What a minibinder needs at the surface of a Pedobacter head decoration protein

The starting design was a 91-residue minibinder that rested a β-sheet against the target, a head decoration protein from Pedobacter. All structures and binding outcomes here were computer predictions, and none was measured.

Target: MGLTGIKREGTQGFKKVVWENVGDTLAGGLVMDFTAYTAGVNGYMPEGTCIGKMTATGLGRVVLDPAAPIAGLQILGLSLRDVFIEDNAVVGVGLLGTARLKALPANEKSKAAALATALPKITLV

Starting binder: HRRVYEFEFPYGPFVYDYDRDGIRLQVRRKGDEWRILFRAQDGDEYRVYYMRFDDRELRRERRIDFDVGDDRIIVRYDRRRNVIIIRIELN

A model of the two together, with the target as the first chain:
């Protein structure tokens, strides 16, 4: 008997798409460093996760606390789509637009005020 | 009404991606572990499903069913044609 498992994410009824309107995105996205990303579930990073860029490496990284990002992490925006957590994953980042607060992943929803302060070009509705 | 999606790809490639018309399917296999992420968007709403299973179980049983609520996801291995078939029935 090998590994067997089924997990569902966000499917207990219909949910709203995170991005109501995307006005601008980061060209080419970011290659992700998922080190220390603990808010992910089921092996993937959901749409609407707060993304920053490490200035030293140019790699993307999840911003776990937008009020207190780690040193050298420039907060950029919210992710555009669900992405498997894997080596060299490329994530699209929305920089400007309207995102639905109630549709955000749990970590981002719980930190909505800090998120709004860190990302003034993204309106949380 | 019931929506049915069916995807077929060769058994061998360990990556399959489909992204068209509000339907996203991402399939990965690493070692013996399969991971499937399926998302069906209807306007500004969506359903999303994540599945993991063992390749050895799929090859032995030829079929693995996932029932979640009224929805059904069926993964089959057609040994004669050496293909994977994923059928998703949303009710």
């Amino acid at each position: 008997m090998g590994l067997t498992g089924i997990k569902r994410e966000g499917t207990q009824g219909f949910k709203k798409v995170v991005w109501e309107n995307v006005g601008d995105t980061l060209a080419g996205g970011l290659v992700m460093d998922f080190t220390a990303y603990t808010a992910g579930v089921n092996g993937y990073m959901p749409e609407g996760t707060c993304i920053g860029k490490m200035t030293a490496t140019g790699l993307g990284r999840v911003v776990l606390d937008p009020a207190a990002p780690i040193a050298g992490l420039q907060i950029l925006g919210l992710s555009l789509r669900d992405v498997f957590i894997e080596d060299n994953a490329v994530v699209g980042v929305g920089l400007l637009g309207t995102a639905r607060l109630k549709a955000l992943p749990a970590n981002e929803k719980s930190k909505a005020a800090a998120l709004a302060t860190a990302l003034p070009k993204i309106t949380l509705v | 009404h019931r929506r049915v999606y069916e995807f077929e790809f060769p058994y061998g490639p360990f990556v399959y991606d489909y992204d068209r018309d509000g339907i996203r399917l991402q399939v990965r296999r690493k070692g013996d572990e399969w991971r499937i992420l399926f998302r069906a968007q209807d306007g500004d709403e969506y359903r999303v499903y994540y599945m993991r299973f063992d390749d050895r179980e799929l090859r032995r049983e030829r079929r693995i069913d996932f029932d979640v609520g009224d929805d059904r996801i069926i993964v089959r291995y057609d040994r004669r044609r050496n293909v994977i078939i994923i059928r998703i029935e949303l009710n």

The binder's fifth strand ran beside target Phe14 to Val17, joined by backbone hydrogen bonds. Its third and fourth strands covered target Tyr44 and Phe84, with salt bridges nearby. Each round changed binder residues in the incumbent, the best design so far.

Round 1. The changes were Val48→Phe + Met51→Ile. Val48 only grazed target Thr11, Tyr44 and Asp82, and Met51 had no steady contact. The pair outperformed the start in silico and became the incumbent. Phe48 lay along target Thr11, Gln12, Gly13 and Lys15, making a backbone hydrogen bond to Gly13, while Ile51 brushed Glu9. Glycine leaves room for a flat ring, so Phe48 probably contributed most, though it was not tested alone.

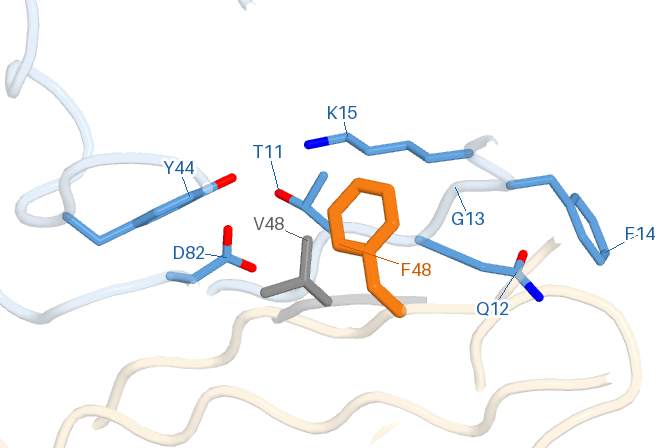
Val48→Phe near target Gly13 and Lys15, with the old side chain gray, the new one orange and target residues blue. The close-ups each come from a single predicted structure, whose polar contacts are dashed; a bond that most other predictions lack is treated as absent in the text.

Round 2. Leu37→Phe + Phe48→Gln replaced a leucine touching target Tyr44, Asp82 and Phe84, and the ring over Gly13. This variant underperformed badly in silico. No reliable pose emerged; crowding at 37 or lost ring packing at 48 could have been responsible.

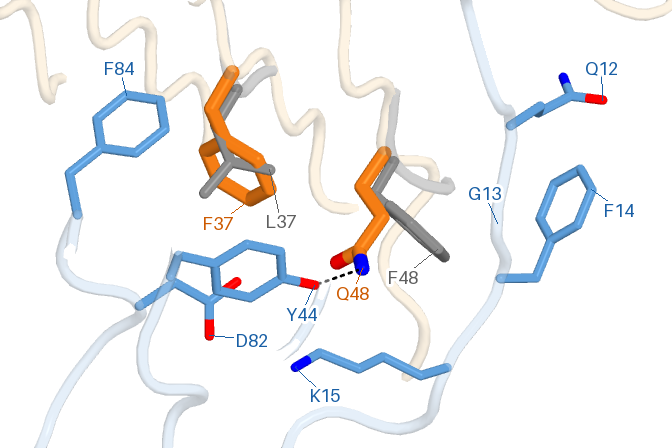
Leu37→Phe + Phe48→Gln near target Gly13, Tyr44 and Phe84.

Round 3. Next came Ile36→Met + Gln41→Asp + Phe48→Tyr + Ile51→Leu. Gln41 rested on target Val17 and Phe48 on the strand around Gly13, while the isoleucines skimmed Phe84 and Glu9. The variant roughly matched the incumbent in silico and was not kept. Tyr48 preserved most of the ring's contacts, suggesting room for a hydroxyl, while the other three touched the target only lightly.

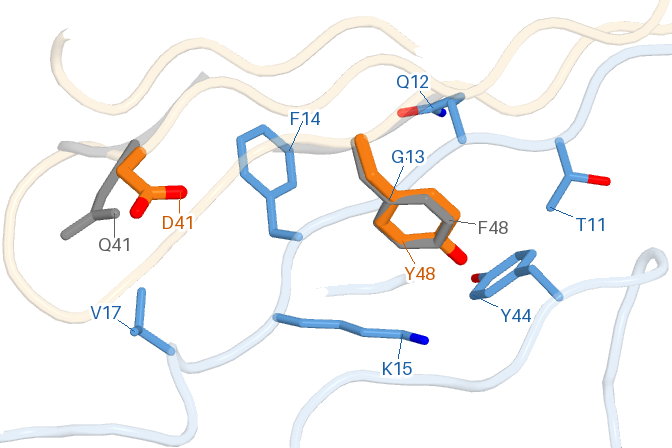
Phe48→Tyr and Gln41→Asp near target Gly13, Lys15 and Val17.

Round 4. Arg28→Ile + Arg52→Tyr exchanged two arginines, salt-bridged to target Glu86 and Glu9 respectively. In silico, the result underperformed by a wide margin. It could not be placed with confidence, perhaps because both glutamates had lost their charged partners.

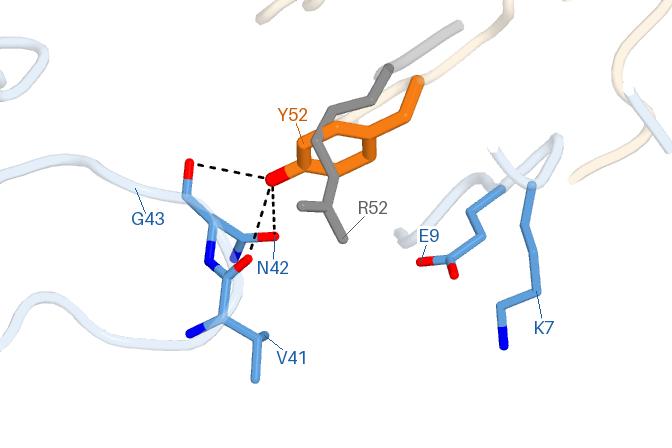
Arg52→Tyr near target Lys7 and Glu9.

Round 5. In Tyr46→Phe + Tyr50→Lys, the first tyrosine had lain along target Lys15 to Val17, and the second against Asn42, Tyr44 and Phe84. The pair underperformed in silico. Phe46 kept its predecessor's contacts, but Lys50 lost Phe84 and Asn42, including a hydrogen bond to the Asn42 backbone. Lysine was probably a poor substitute in this aromatic cluster.

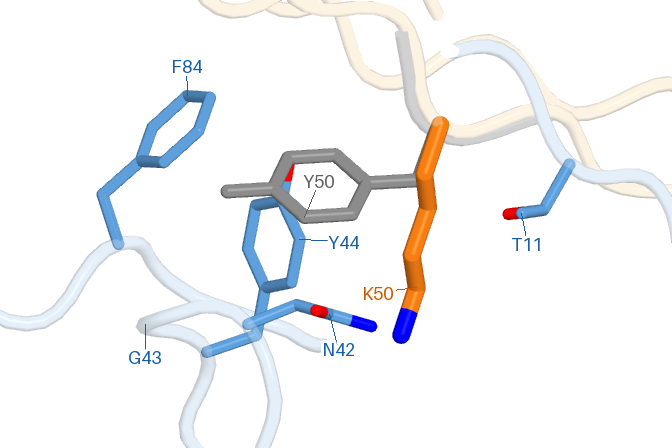
Tyr50→Lys near target Asn42, Tyr44 and Phe84.

Round 6. Gln26→Trp + Gln41→Trp altered a glutamine that hydrogen-bonded to target Arg81 and the Asp82 backbone beside Phe84, and another that touched Val17. The design fell far behind, underperforming in silico with no dependable pose. Tryptophan may have been too bulky at either site, and could hardly reproduce both hydrogen bonds of Gln26.

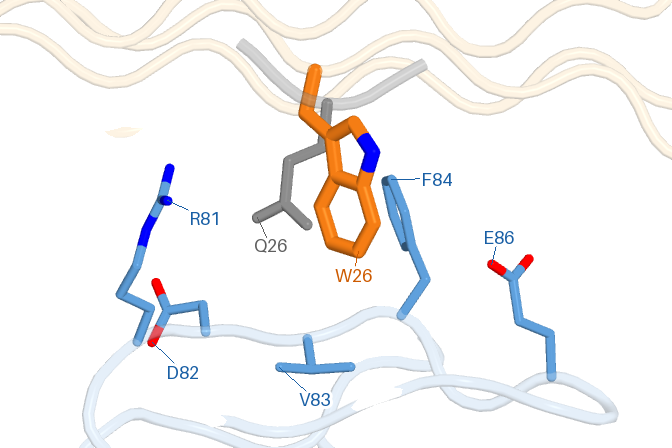
Gln26→Trp near target Arg81, Asp82 and Phe84.

Round 7. This round combined Leu37→Phe + Glu45→Asp + Arg56→Gly + Phe66→Tyr. Leu37 sat in the target's Tyr44 and Phe84 patch, Glu45 touched Lys16, Phe66 touched Arg8, and Arg56 had no lasting contact. The combination underperformed heavily in silico, and its placement was uncertain. Phe37 was shared with round 2, making it a suspect without isolating it.

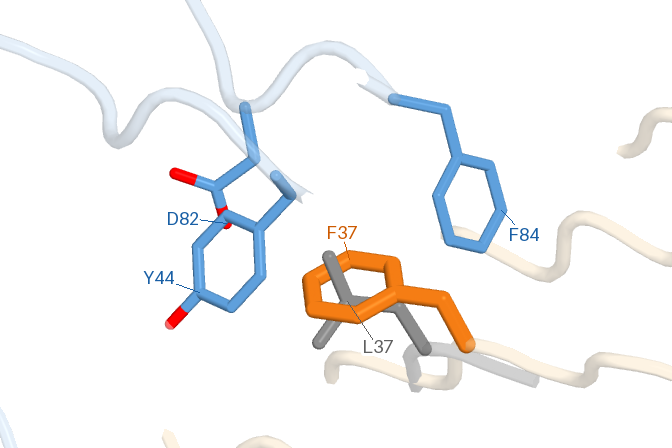
Leu37→Phe near target Tyr44, Asp82 and Phe84.

Round 8. The changes were Arg28→His + Arg39→Lys + Arg47→Tyr + Tyr49→Leu. The arginines had met target Phe84 and Glu86, Glu47, and Phe14 respectively, and Tyr49 had touched Gln12. Outperforming in silico, this set became the incumbent. His28 stayed on Phe84 and hydrogen-bonded to Glu86, so a salt bridge there appeared dispensable. Lys39 paired with target Asp82, Tyr47 covered Gln12 and Phe14, and Leu49 made only light contact. No single change could be credited.

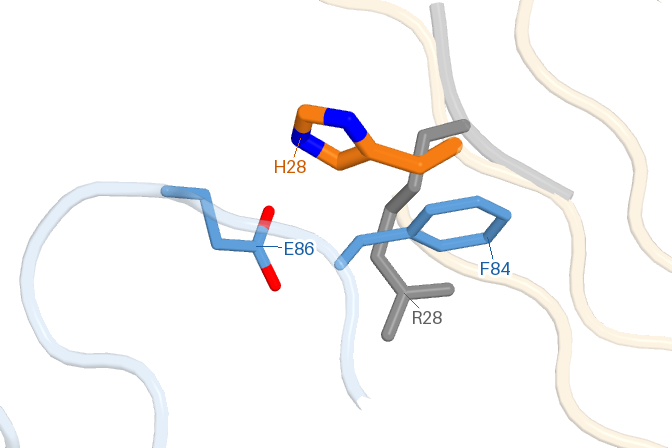
Arg28→His near target Phe84 and Glu86.

Round 9. Glu45→Arg + Phe48→Arg replaced a glutamate grazing target Lys15 to Val17 and the ring over Gly13. The pair sharply underperformed in silico. With no convincing pose to inspect, repulsion from target Lys15 and Lys16 and lost ring packing were only plausible explanations.

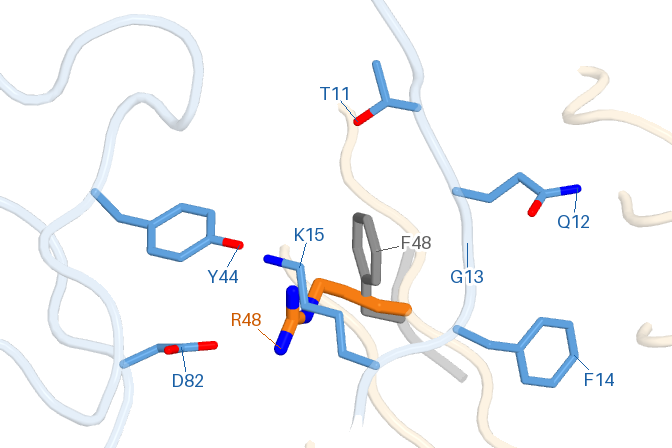
Phe48→Arg, overlaid on the incumbent's pose, near target Gly13 and Lys15.

Round 10. Arg24→Tyr + Gln26→Met + Arg35→Ile + Phe48→His came next. Arg24 lay against target Arg81, Gln26 bonded to the Asp82 backbone, both Gln26 and Arg35 touched Phe84, and Phe48 covered Gly13. A large drop followed: the variant underperformed in silico and found no trustworthy pose. Methionine could not supply the glutamine's hydrogen bond, and histidine offered a smaller, more polar ring, but the cause remained unresolved.

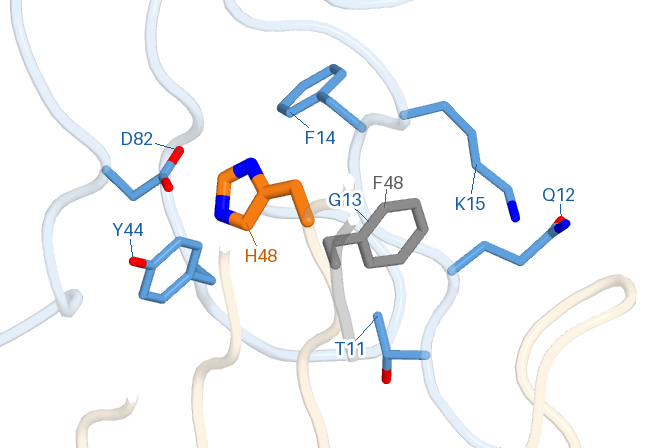
Phe48→His near target Gln12, Gly13 and Lys15.

Round 11. Lys39→Arg + Asp44→Glu lengthened residues salt-bridged to target Asp82 and Lys16 respectively. The variant was about level in silico, and the incumbent stayed. Arg39 switched to target Glu47, and Glu44 bridged both Lys16 and Arg100. The extra ion pair brought no evident gain, perhaps because water competes well for exposed charges.

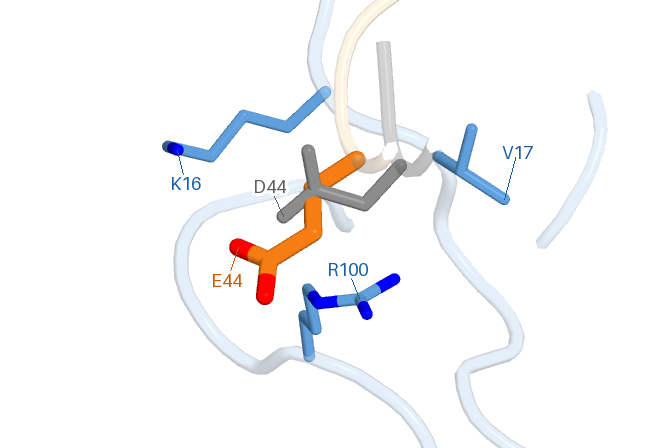
Asp44→Glu near target Lys16, Val17 and Arg100.

Round 12. Asp44→Ile + Leu90→Arg altered the aspartate beside target Lys16 and Arg100, and a leucine with no steady contact. This design outperformed the incumbent in silico and replaced it. Ile44 gave up the salt bridge but packed against Lys16 and Arg100, keeping the backbone bond to Val17. Arg90 skimmed target Phe14, which binder Glu45 and Phe48 now also touched. Nonpolar contact with the stems of the basic side chains may have helped, though the two changes were not separated.

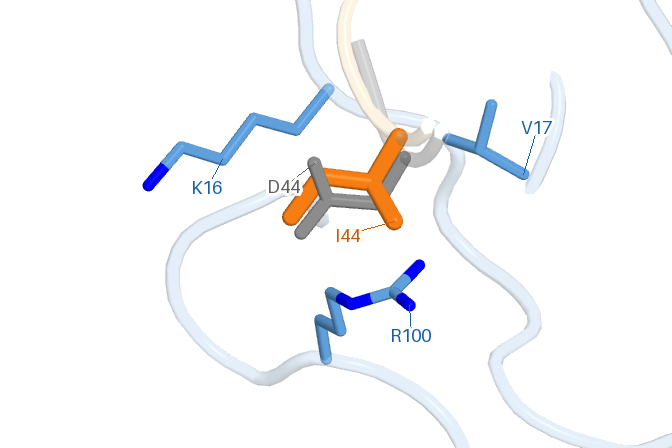
Asp44→Ile near target Lys16, Val17 and Arg100.

Round 13. Tyr46→His + Phe66→Tyr changed the rings lying on target Lys15 to Val17 and on Arg8. In silico the pair underperformed severely. His46 lost its packing on Lys16, while Tyr66 still touched Arg8. The smaller ring may have covered the strand less well, but so modest a difference hardly explained the size of the drop.

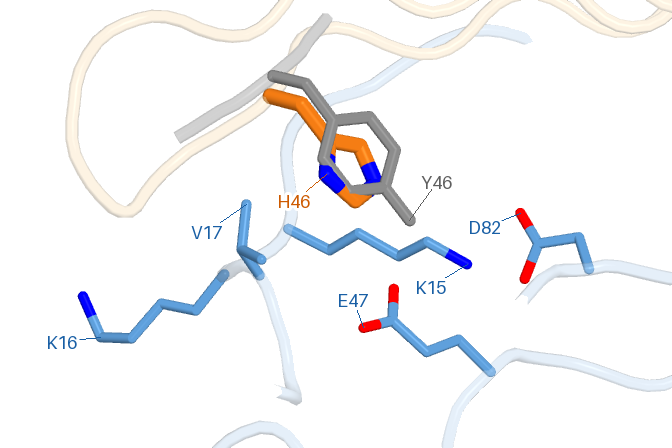
Tyr46→His near target Lys15, Lys16 and Val17.

Round 14. Leu37→Trp + Tyr46→Leu involved the leucine on target Tyr44, Asp82 and Phe84, and again the tyrosine along Lys15 to Val17. The result greatly underperformed in silico. Leu46 packed only against Lys15, and Trp37 lost Asp82. Binder Gln26 also lost its Asp82 bond and Tyr50 left Phe84, suggesting that tryptophan had disturbed its neighbors.

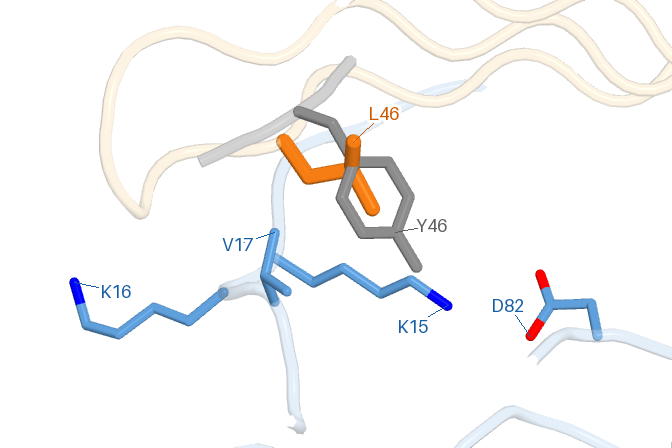
Tyr46→Leu near target Lys15, Lys16 and Val17.

Round 15. The changes were Lys39→Arg + Phe48→Ile + Arg52→Pro + Asp65→Glu. The old residues engaged target Asp82, Gln12 to Lys15, Glu9 and Arg8 respectively. The set underperformed in silico, trailing far behind. Arg39 kept the Asp82 salt bridge, but Ile48 lost Gln12 and Phe14, and Glu65 lost the Arg8 hydrogen bond. Pro52 lost both the salt bridge and the backbone bond to Glu9; lacking an amide hydrogen, proline probably interrupted the strand pairing.

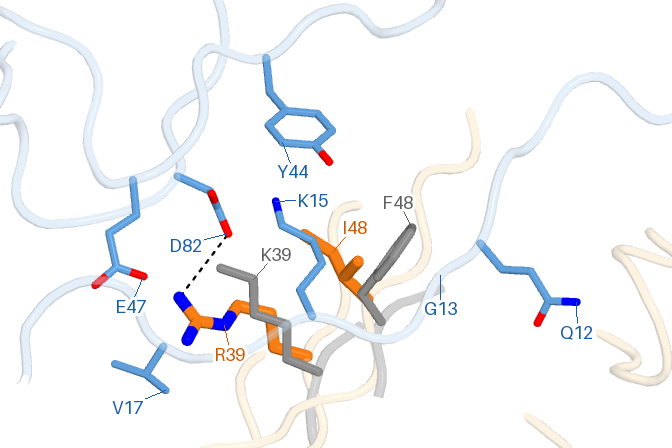
Phe48→Ile and Lys39→Arg near target Gly13, Lys15 and Asp82.

Round 16. Arg24→His + Phe48→Met replaced an arginine close to the like-charged target Arg81, and the ring spanning Gln12 to Lys15. This pair underperformed in silico. His24 hydrogen-bonded to Arg81, but the pose shifted: Met48 moved to target Thr11 and Tyr44, and binder Tyr50 and Arg52 lost their backbone bonds to Thr11 and Glu9. The ring may have helped hold the strands in register.

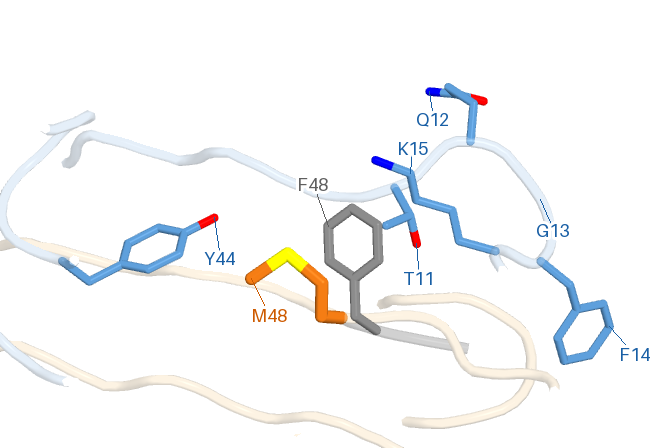
Phe48→Met near target Thr11, Gly13 and Tyr44.

Round 17. Leu37→Met + Glu45→Trp + Phe48→Leu + Tyr50→Trp altered both Leu37 and Tyr50 in the target's Tyr44 and Phe84 patch, plus two residues touching Phe14. The variant underperformed steeply in silico. Both tryptophans made broad contact, but Met37 packed only on target Tyr44 and Leu48 only on Gly13, while binder Arg52 lost its backbone bond to Glu9. Added bulk apparently did not make up for the lost fit.

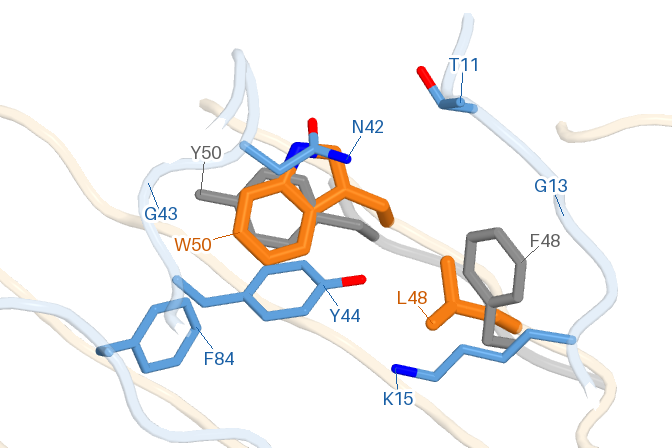
Tyr50→Trp and Phe48→Leu near target Gly13, Asn42, Tyr44 and Phe84.

The best design came from round 12 and carried Val48→Phe + Met51→Ile + Arg28→His + Arg39→Lys + Arg47→Tyr + Tyr49→Leu + Asp44→Ile + Leu90→Arg. It far outperformed the start in silico, with a confidently predicted interface.

Final binder: HRRVYEFEFPYGPFVYDYDRDGIRLQVHRKGDEWRILFKAQDGIEYYFLYIRFDDRELRRERRIDFDVGDDRIIVRYDRRRNVIIIRIERN

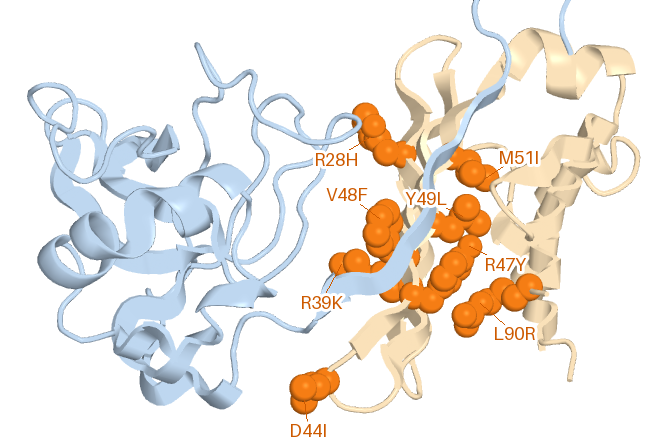
The final complex, with the target pale blue, the binder pale orange and side chains that differ from the start as orange spheres.

Because changes came in groups, preferences at single positions remained inferences. The predictions favored an unbroken binder strand paired along target Lys7 to Val17. Along it, they favored phenylalanine or tyrosine at binder position 48 over target Gly13, Tyr46 along Lys15 to Val17, and Arg52 opposite Glu9. Tyr47 on target Phe14 and a nonpolar Ile44 against Lys16 and Arg100 each belonged to an improving set.

Around target Tyr44 and Phe84, the predictions favored Tyr50 and a compact Leu37, edged by polar partners: Gln26 for the Asp82 backbone, His28 for Glu86, and lysine or arginine at 39 for a nearby acid. They disfavored designs with larger residues at 37, smaller ones at 46, anything tried at 48 that lacked a six-membered ring, or proline in the pairing strand.